The target was a DUF2171 domain-containing protein from Alphaproteobacteria.

Target sequence: MADHDHSAIKEHMHVIGADGVHIGTVYHLDGERIKLTRADSGDGRHHYLPAGLVASVDGDTVRLSANAANAVDLFEE

Starting nanobody (VHH), numbered sequentially along the chain: QVQLQESGGGLVQAGGSLKLSCTASGLTSSIDALGWFRQIARKKREFVASIDFNYGYLNYLDSVKGRFIISRDDAKNTLYLQMNSLKPEDTAVYYCAAIEVIRSGGGIRVEQYWGQGTQVTVSS

Backbone model:
């Protein structure tokens, strides 16, 4: 899957699936991974998504190339 | 039970505008978002726009941002999609959706409730 420019990914951005479903909120970009906040994780943990899943970055939103349920299955530690 | 009914589709020339409506009933407090999807002939249904109730933000497919405006009238339980500067590529059946997101552990399960769709045809 094609990446967009990762430098546009900033703290507090909303992360959504390709289906528009909220997944989490950016805590910080860690190289090739996006670390999500604990607050809206559902389990109180930071989760990581591979930056390769990013389809677009626009304003305060990071949209992934996978639907939310599938993207969550790809969470990394 | 969630019921959704779209209206407002039709034939319009390129550059024109349409406003779609979706009347929703049976929405429970478990519904997390309302949105629009479209199915272009021979393709999978694709996300167009949504309103997230929990986080209060609007989302748009990149190719429609700046041209389409999603809005809601809570008193009427009606979702709208104002479509401006329409292109032949926007020709599709447009579906209203109610979205329930169930978070459990570190996982997400998504339940989607659909209307019947309304045809939008944009002629060149």
């Amino acid at each position: 899957m094609a990446d967009h420019d990762h430098s546009a990914i900033k703290e507090h951005m909303h992360v959504i699936g390709a289906d528009g479903v909220h997944i989490g909120t950016v805590y910080h970009l860690d190289g090739e991974r996006i670390k999500l906040t604990r607050a809206d994780s559902g389990d109180g943990r930071h989760h990581y998504l591979p930056a390769g899943l990013v389809a677009s970055v626009d304003g305060d939103t990071v949209r992934l190339s996978a639907n939310a349920a599938n993207a969550v299955d790809l969470f990394e530690e | 039970q969630v019921q959704l009914q779209e209206s407002g589709g039709g034939l319009v020339q390129a550059g024109g505008s349409l406003k779609l409506s979706c009347t929703a009933s049976g929405l429970t407090s478990s519904i997390d978002a309302l949105g629009w999807f479209r199915q272009i002939a021979r393709k999978k249904r694709e996300f167009v726009a949504s309103i997230d109730f929990n986080y209060g933000y609007l989302n748009y497919l990149d190719s429609v941002k700046g041209r389409f405006i999603i809005s809601r009238d809570d008193a009427k339980n009606t979702l709208y999609l104002q479509m401006n500067s329409l292109k032949p590529e926007d020709t599709a059946v447009y579906y209203c959706a109610a979205i329930e997101v169930i978070r459990s552990g570190g996982g997400i399960r998504v339940e989607q409730y659909w209307g019947q769709g309304t045809q939008v045809t944009v002629s060149s």

All structures and binding effects described here were inferred by computation rather than observed.

Once Y57→I + I108→P were in the sequence, predicted affinity was lower. In the starting binder, Y57 of CDR2 had only grazed the target's H14, while I108 of CDR3 lay against the target's I23 and V72. The variant could not be placed with confidence. Proline may have both reduced that hydrophobic contact and constrained the loop, although the swaps were not separated.

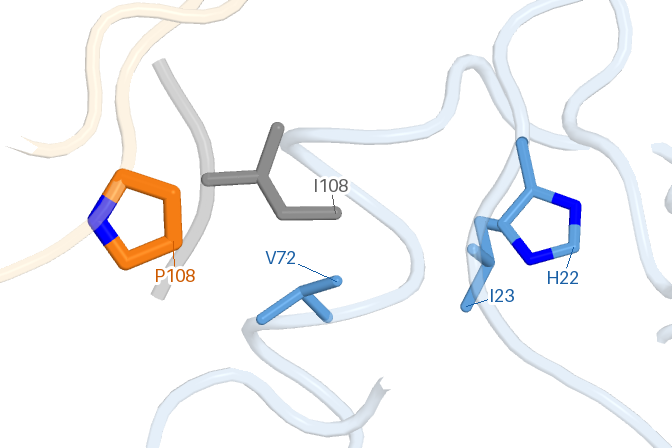
I108→P overlaid on the baseline pose near target H22, I23 and V72, with the old side chain gray, the new one orange and target residues blue. Dashes in these pictures mark polar contacts in a single prediction; a bond that most other predictions lack is treated as absent in the text.

Introducing R103→S + G106→M + G107→W lowered the binder's predicted affinity. R103 had hydrogen-bonded to the backbone of target D40, whereas the neighbouring CDR3 glycines made little contact, G106 merely brushing target D43. No reliable pose emerged. Serine's short reach or the new bulk in a flexible loop could each have been responsible.

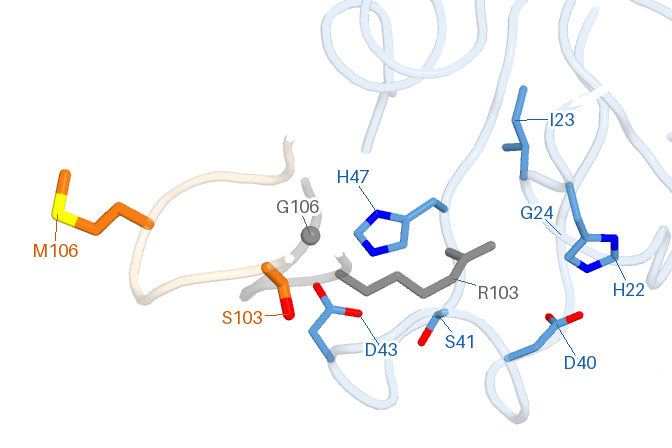
R103→S and G106→M overlaid on the baseline pose, near target H22, D40, S41 and D43.

Compared with the baseline, the binder carrying Y57→Q + N59→K + I108→V showed a large loss of predicted affinity. Y57 and N59 had lain lightly on the target, the first at H14 and the second at I16 and G20. Valine offered less hydrophobic surface than I108 had presented to target I23 and V72, but with the pose uncertain, no single cause could be assigned.

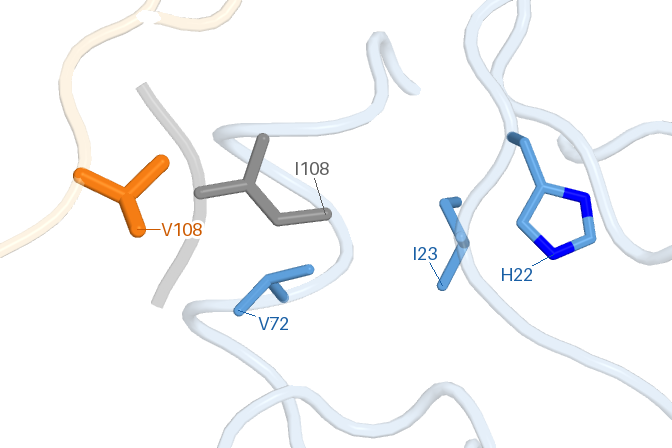
I108→V overlaid on the baseline pose beside target H22, I23 and V72.

With N59→S + G105→P in place, predicted affinity was higher, and this variant became the baseline. Like the asparagine, S59 skimmed target I16 and G20, and it now also approached D19 and R63. P105 kept the glycine's light contact with target G42 and D43, while binder I108 gained packing against target F75. A smaller CDR2 residue or a stiffer CDR3 may have let the binder settle more closely.

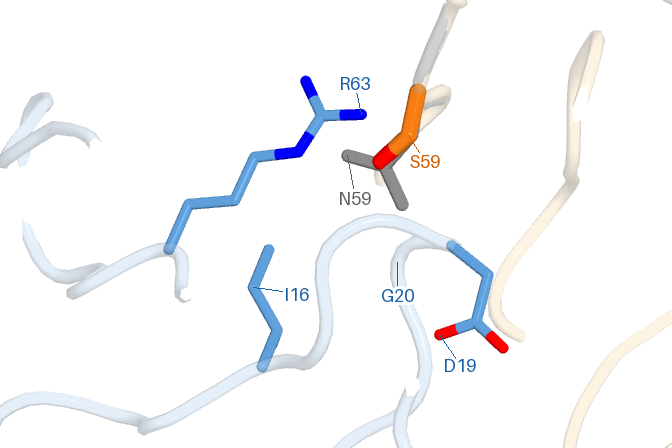
N59→S with the earlier binder overlaid on the new pose, beside target I16, D19, G20 and R63.

Introducing I99→P alone sharply lowered predicted affinity. I99, at the base of CDR3, had rested against target V21, a natural pairing of branched hydrophobic side chains. The proline variant had no dependable pose. Proline reaches less far and lacks a backbone amide hydrogen, so it may have disturbed both this contact and the support of the loop.

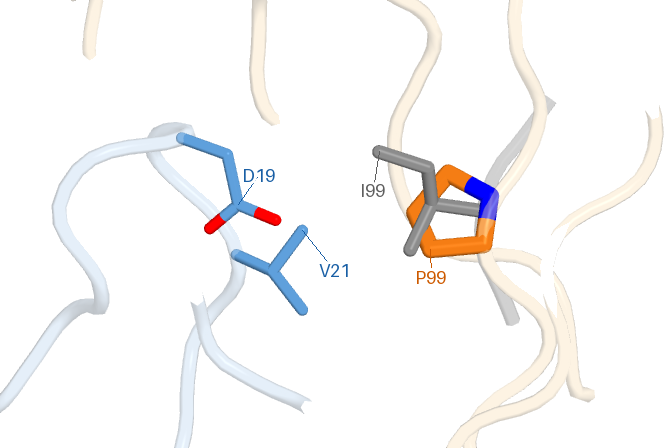
I99→P beside target D19 and V21.

Relative to the baseline, the binder carrying A33→S + S59→N + V101→I showed a large drop in computed affinity, and its placement became uncertain. A33 of CDR1 had lightly touched target V21, and V101 of CDR3 had done the same at V21 and H22. All three swaps added bulk, with S59→N undoing an earlier change, which suggested little spare room around this target loop.

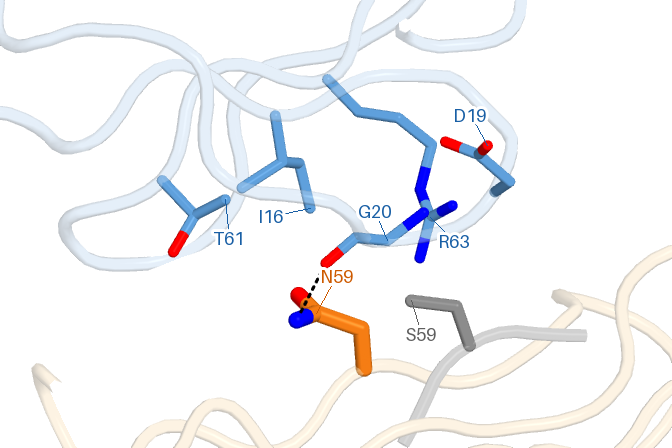
S59→N beside target I16, D19, G20, T61 and R63.

Once S50→R + Y55→N + R103→L were present, predicted affinity was far lower. In the baseline, S50 hydrogen-bonded to the backbone of target D19, and Y55 lay against target H14 and H22. R103 packed against target D40, bonded to its backbone and formed a salt bridge with it. The variant gave no trustworthy pose, plausibly because it removed the aromatic ring and that charge pairing together while crowding position 50.

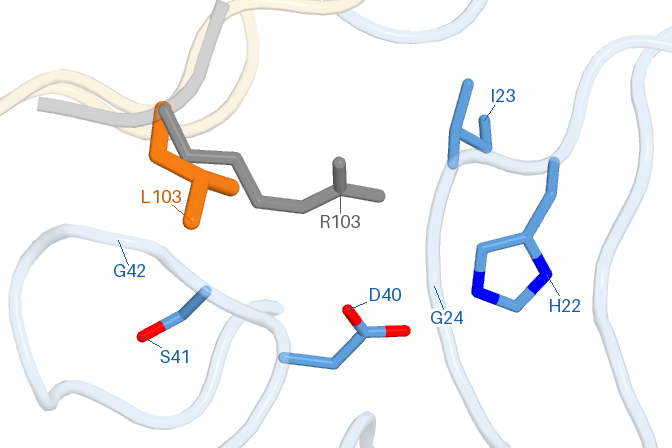
R103→L overlaid on the baseline pose, near target H22, D40, S41 and G42.

Introducing Y55→R + S59→R + I99→S greatly reduced predicted affinity. R55 packed against target H14 and hydrogen-bonded to it, but lost the tyrosine's contact with H22. R59 only skimmed target I16 and G20, S99 scarcely reached V21, and binder Y57 lost its packing on target T61. The new hydrogen bond apparently could not compensate for the packing given up.

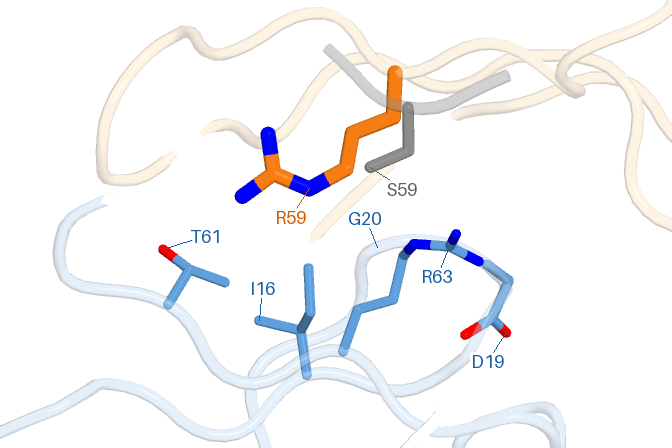
S59→R beside target I16, D19, G20, T61 and R63.

Against the baseline, the binder carrying A33→T + I99→K showed a large loss of expected affinity. Both original residues had faced target V21, A33 loosely and I99 closely, and the variant could not be positioned reliably. A charged lysine and a larger, polar threonine were probably poor partners for that nonpolar side chain.

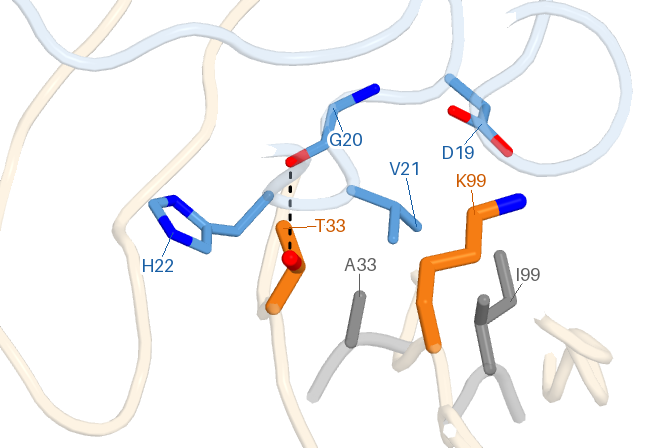
I99→K and A33→T beside target D19, G20, V21 and H22.

With Y57→L in the sequence, predicted affinity was essentially unchanged, and the baseline was retained. Y57 had by then been hydrogen-bonding to target D60 and packing against T61. Leucine instead lay against target H14, while framework residue F47 of the binder lost its packing on target A18. The exchange appeared roughly even, suggesting that the tyrosine's hydrogen bond was dispensable.

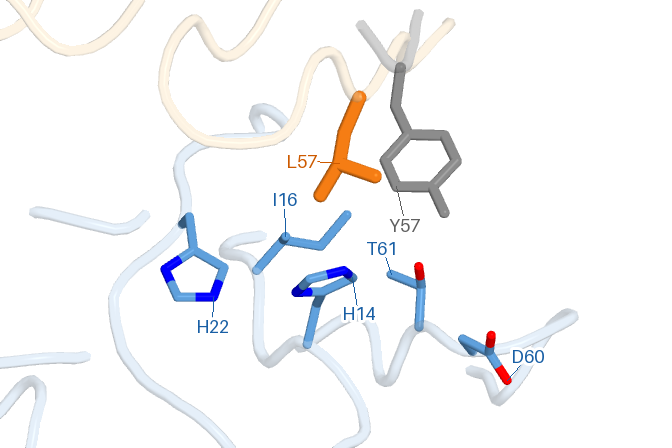
Y57→L among target H14, I16, H22, D60 and T61.

Introducing Y57→F + G107→S + R109→S kept predicted affinity about the same, so these swaps were not carried forward. Lacking the hydroxyl, F57 left target D60 and T61 and packed against H14 and I16. S107 lost the glycine's faint contact with target S41 and D43, S109 grazed target V72 as the arginine had, and the backbone of binder G106 gained a hydrogen bond to target D43. Gains and losses again seemed to balance.

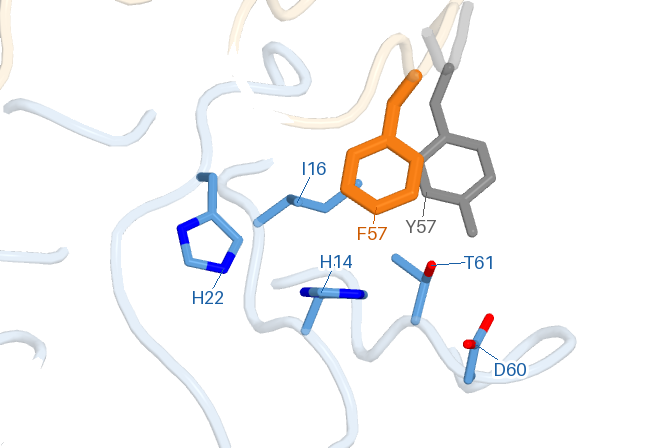
Y57→F among target H14, I16, H22, D60 and T61.

In comparison with the baseline, the binder carrying Y57→W + V110→M showed a loss of predicted affinity. W57 spread across target H14, I16, H22 and T61, though without the bond to D60. V110 had sat against the target's helical A68, A69 and V72; methionine kept the alanines but exchanged V72 for V21. Broader contact thus brought no benefit, perhaps because one or both larger side chains fitted less comfortably.

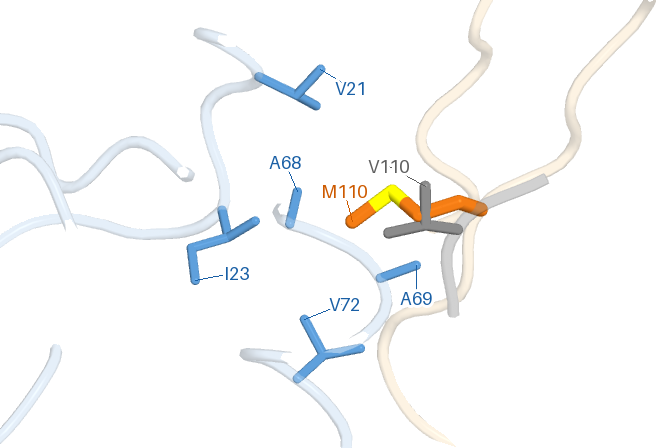
V110→M beside target V21, I23, A68, A69 and V72.

Once S50→L + F53→L + E100→R were in the sequence, predicted affinity was higher, and the variant became the new baseline. L50 traded the serine's hydrogen bond to the target D19 backbone for packing against G20, whose lack of a side chain allows close approach. Binder Y57 moved off target T61, packed against I16 and hydrogen-bonded to the backbone of G20 and H22. Binder F47 lost its packing on target A18, as did V110 on V72.

Positions 53 and 100 made no steady target contact before or after. L50 was therefore the most direct explanation, but indirect effects of the other swaps, including the charge reversal at 100, could not be excluded.

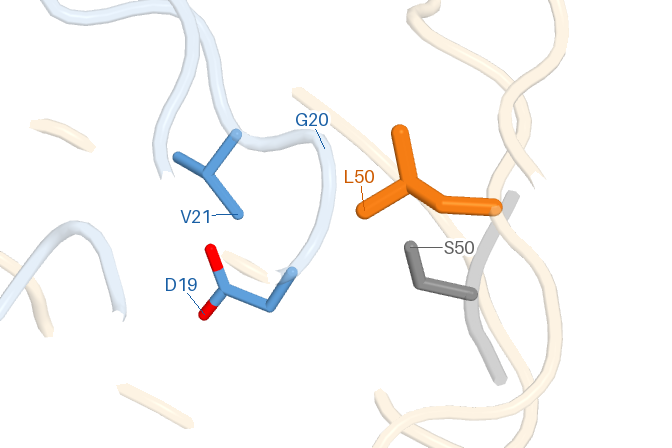
S50→L beside target D19, G20 and V21.

Introducing Y55→P + Y57→R steeply lowered predicted affinity and left no credible pose. The two tyrosines had together covered target H14 and H22, with Y57 also contacting I16 and bonding to the target backbone. Removing both rings probably stripped this patch of its cover, and proline may also have distorted CDR2.

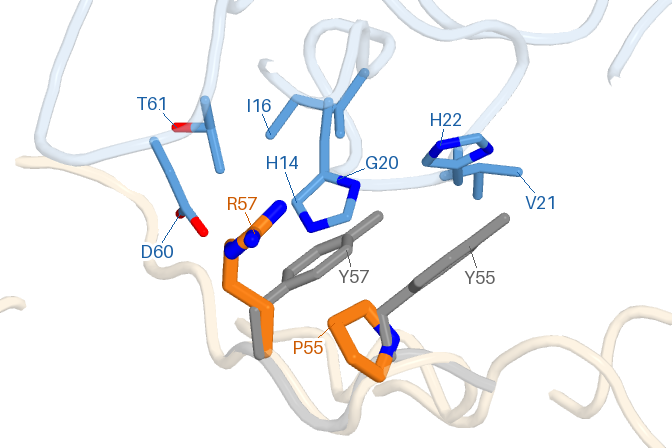
Y55→P and Y57→R overlaid on the baseline pose, near target H14, I16, G20 and H22.

Compared with the baseline, the binder carrying only Y57→L showed a gain in predicted affinity, and the swap was kept. Leucine retained packing against target H14 but gave up I16, H22 and the hydrogen bonds to the G20 and H22 backbone, so the contacts did not explain the gain. The same swap had been neutral earlier, which suggested that its value depended on the intervening changes, possibly the nearby L50.

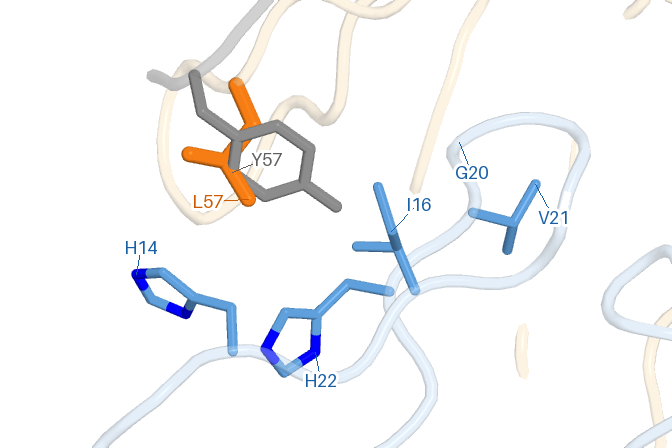
Y57→L beside target H14, I16, G20, V21 and H22.

With I99→L in place, predicted affinity was much lower. Although leucine is an isomer of isoleucine, it made only slight contact with target V21. Binder V101 gained packing on V21 and F47 on target G20, but L50 lost V21 and F37 lost target D19. Binder R103 switched its hydrogen bond from the backbone of target D40 to that of H22. Hydrophobicity alone was evidently insufficient, and the shape of isoleucine seemed to keep the surrounding contacts in register.

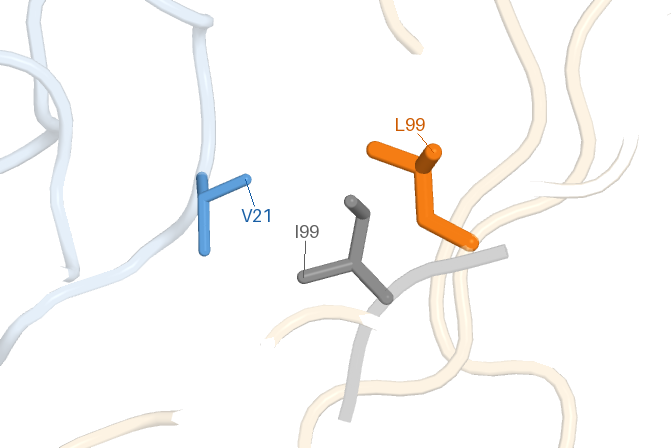
I99→L beside target V21.

Introducing D52→N + R103→A markedly lowered predicted affinity. N52 lightly touched target H22, as the aspartate had, and also G20. A103 only brushed target S41 and G42, without the arginine's packing and backbone hydrogen bond at D40. The pose shifted, separating binder L57 from target H14 and breaking the hydrogen bond between the backbone of binder Y60 and target R63. Loss of an anchor at 103 was the likelier cause, though it was not isolated.

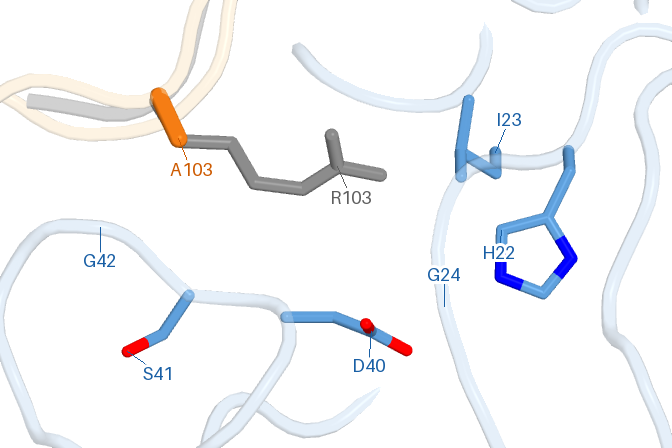
R103→A beside target H22, D40, S41 and G42.

The best design overall carried S50→L + F53→L + Y57→L + N59→S + E100→R + G105→P. Its predicted binding was far better than that of the starting nanobody, and its interface was modelled with moderate confidence.

Final sequence: QVQLQESGGGLVQAGGSLKLSCTASGLTSSIDALGWFRQIARKKREFVALIDLNYGLLSYLDSVKGRFIISRDDAKNTLYLQMNSLKPEDTAVYYCAAIRVIRSPGGIRVEQYWGQGTQVTVSS

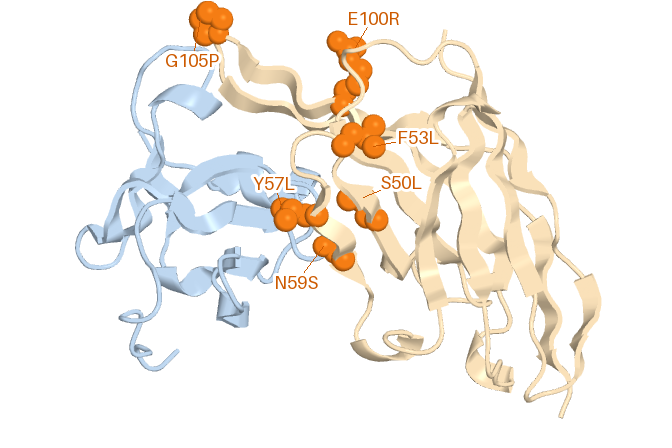
The final complex, with the target pale blue, the binder pale orange and side chains that differ from the start shown as orange spheres.

The predictions favored a binder that enclosed the target's D19–V21 loop with hydrophobic side chains: F37 and F47 against D19, L50 against G20 and V21, and I99 against V21. Isoleucine at 99 was the clearest requirement, since even leucine fared much worse. Beside this core, they favored the aromatic Y55 over target H14 and H22, a compact leucine at 57 against H14, and a small serine at 59, next to the backbone bond from binder Y60 to target R63. In CDR3, they favored the long, hydrogen-bonding R103 at target D40, with the branched aliphatic I108 against target V72 and F75, and V110 against A68, A69 and V72.

The predictions disfavored polar or charged residues facing target V21, added bulk at binder positions 33 and 59, and replacement of Y55, R103 or I108, although these lessons came from combined swaps. Across the series, a close fit appeared to matter more to predicted affinity than additional contacts or hydrogen bonds.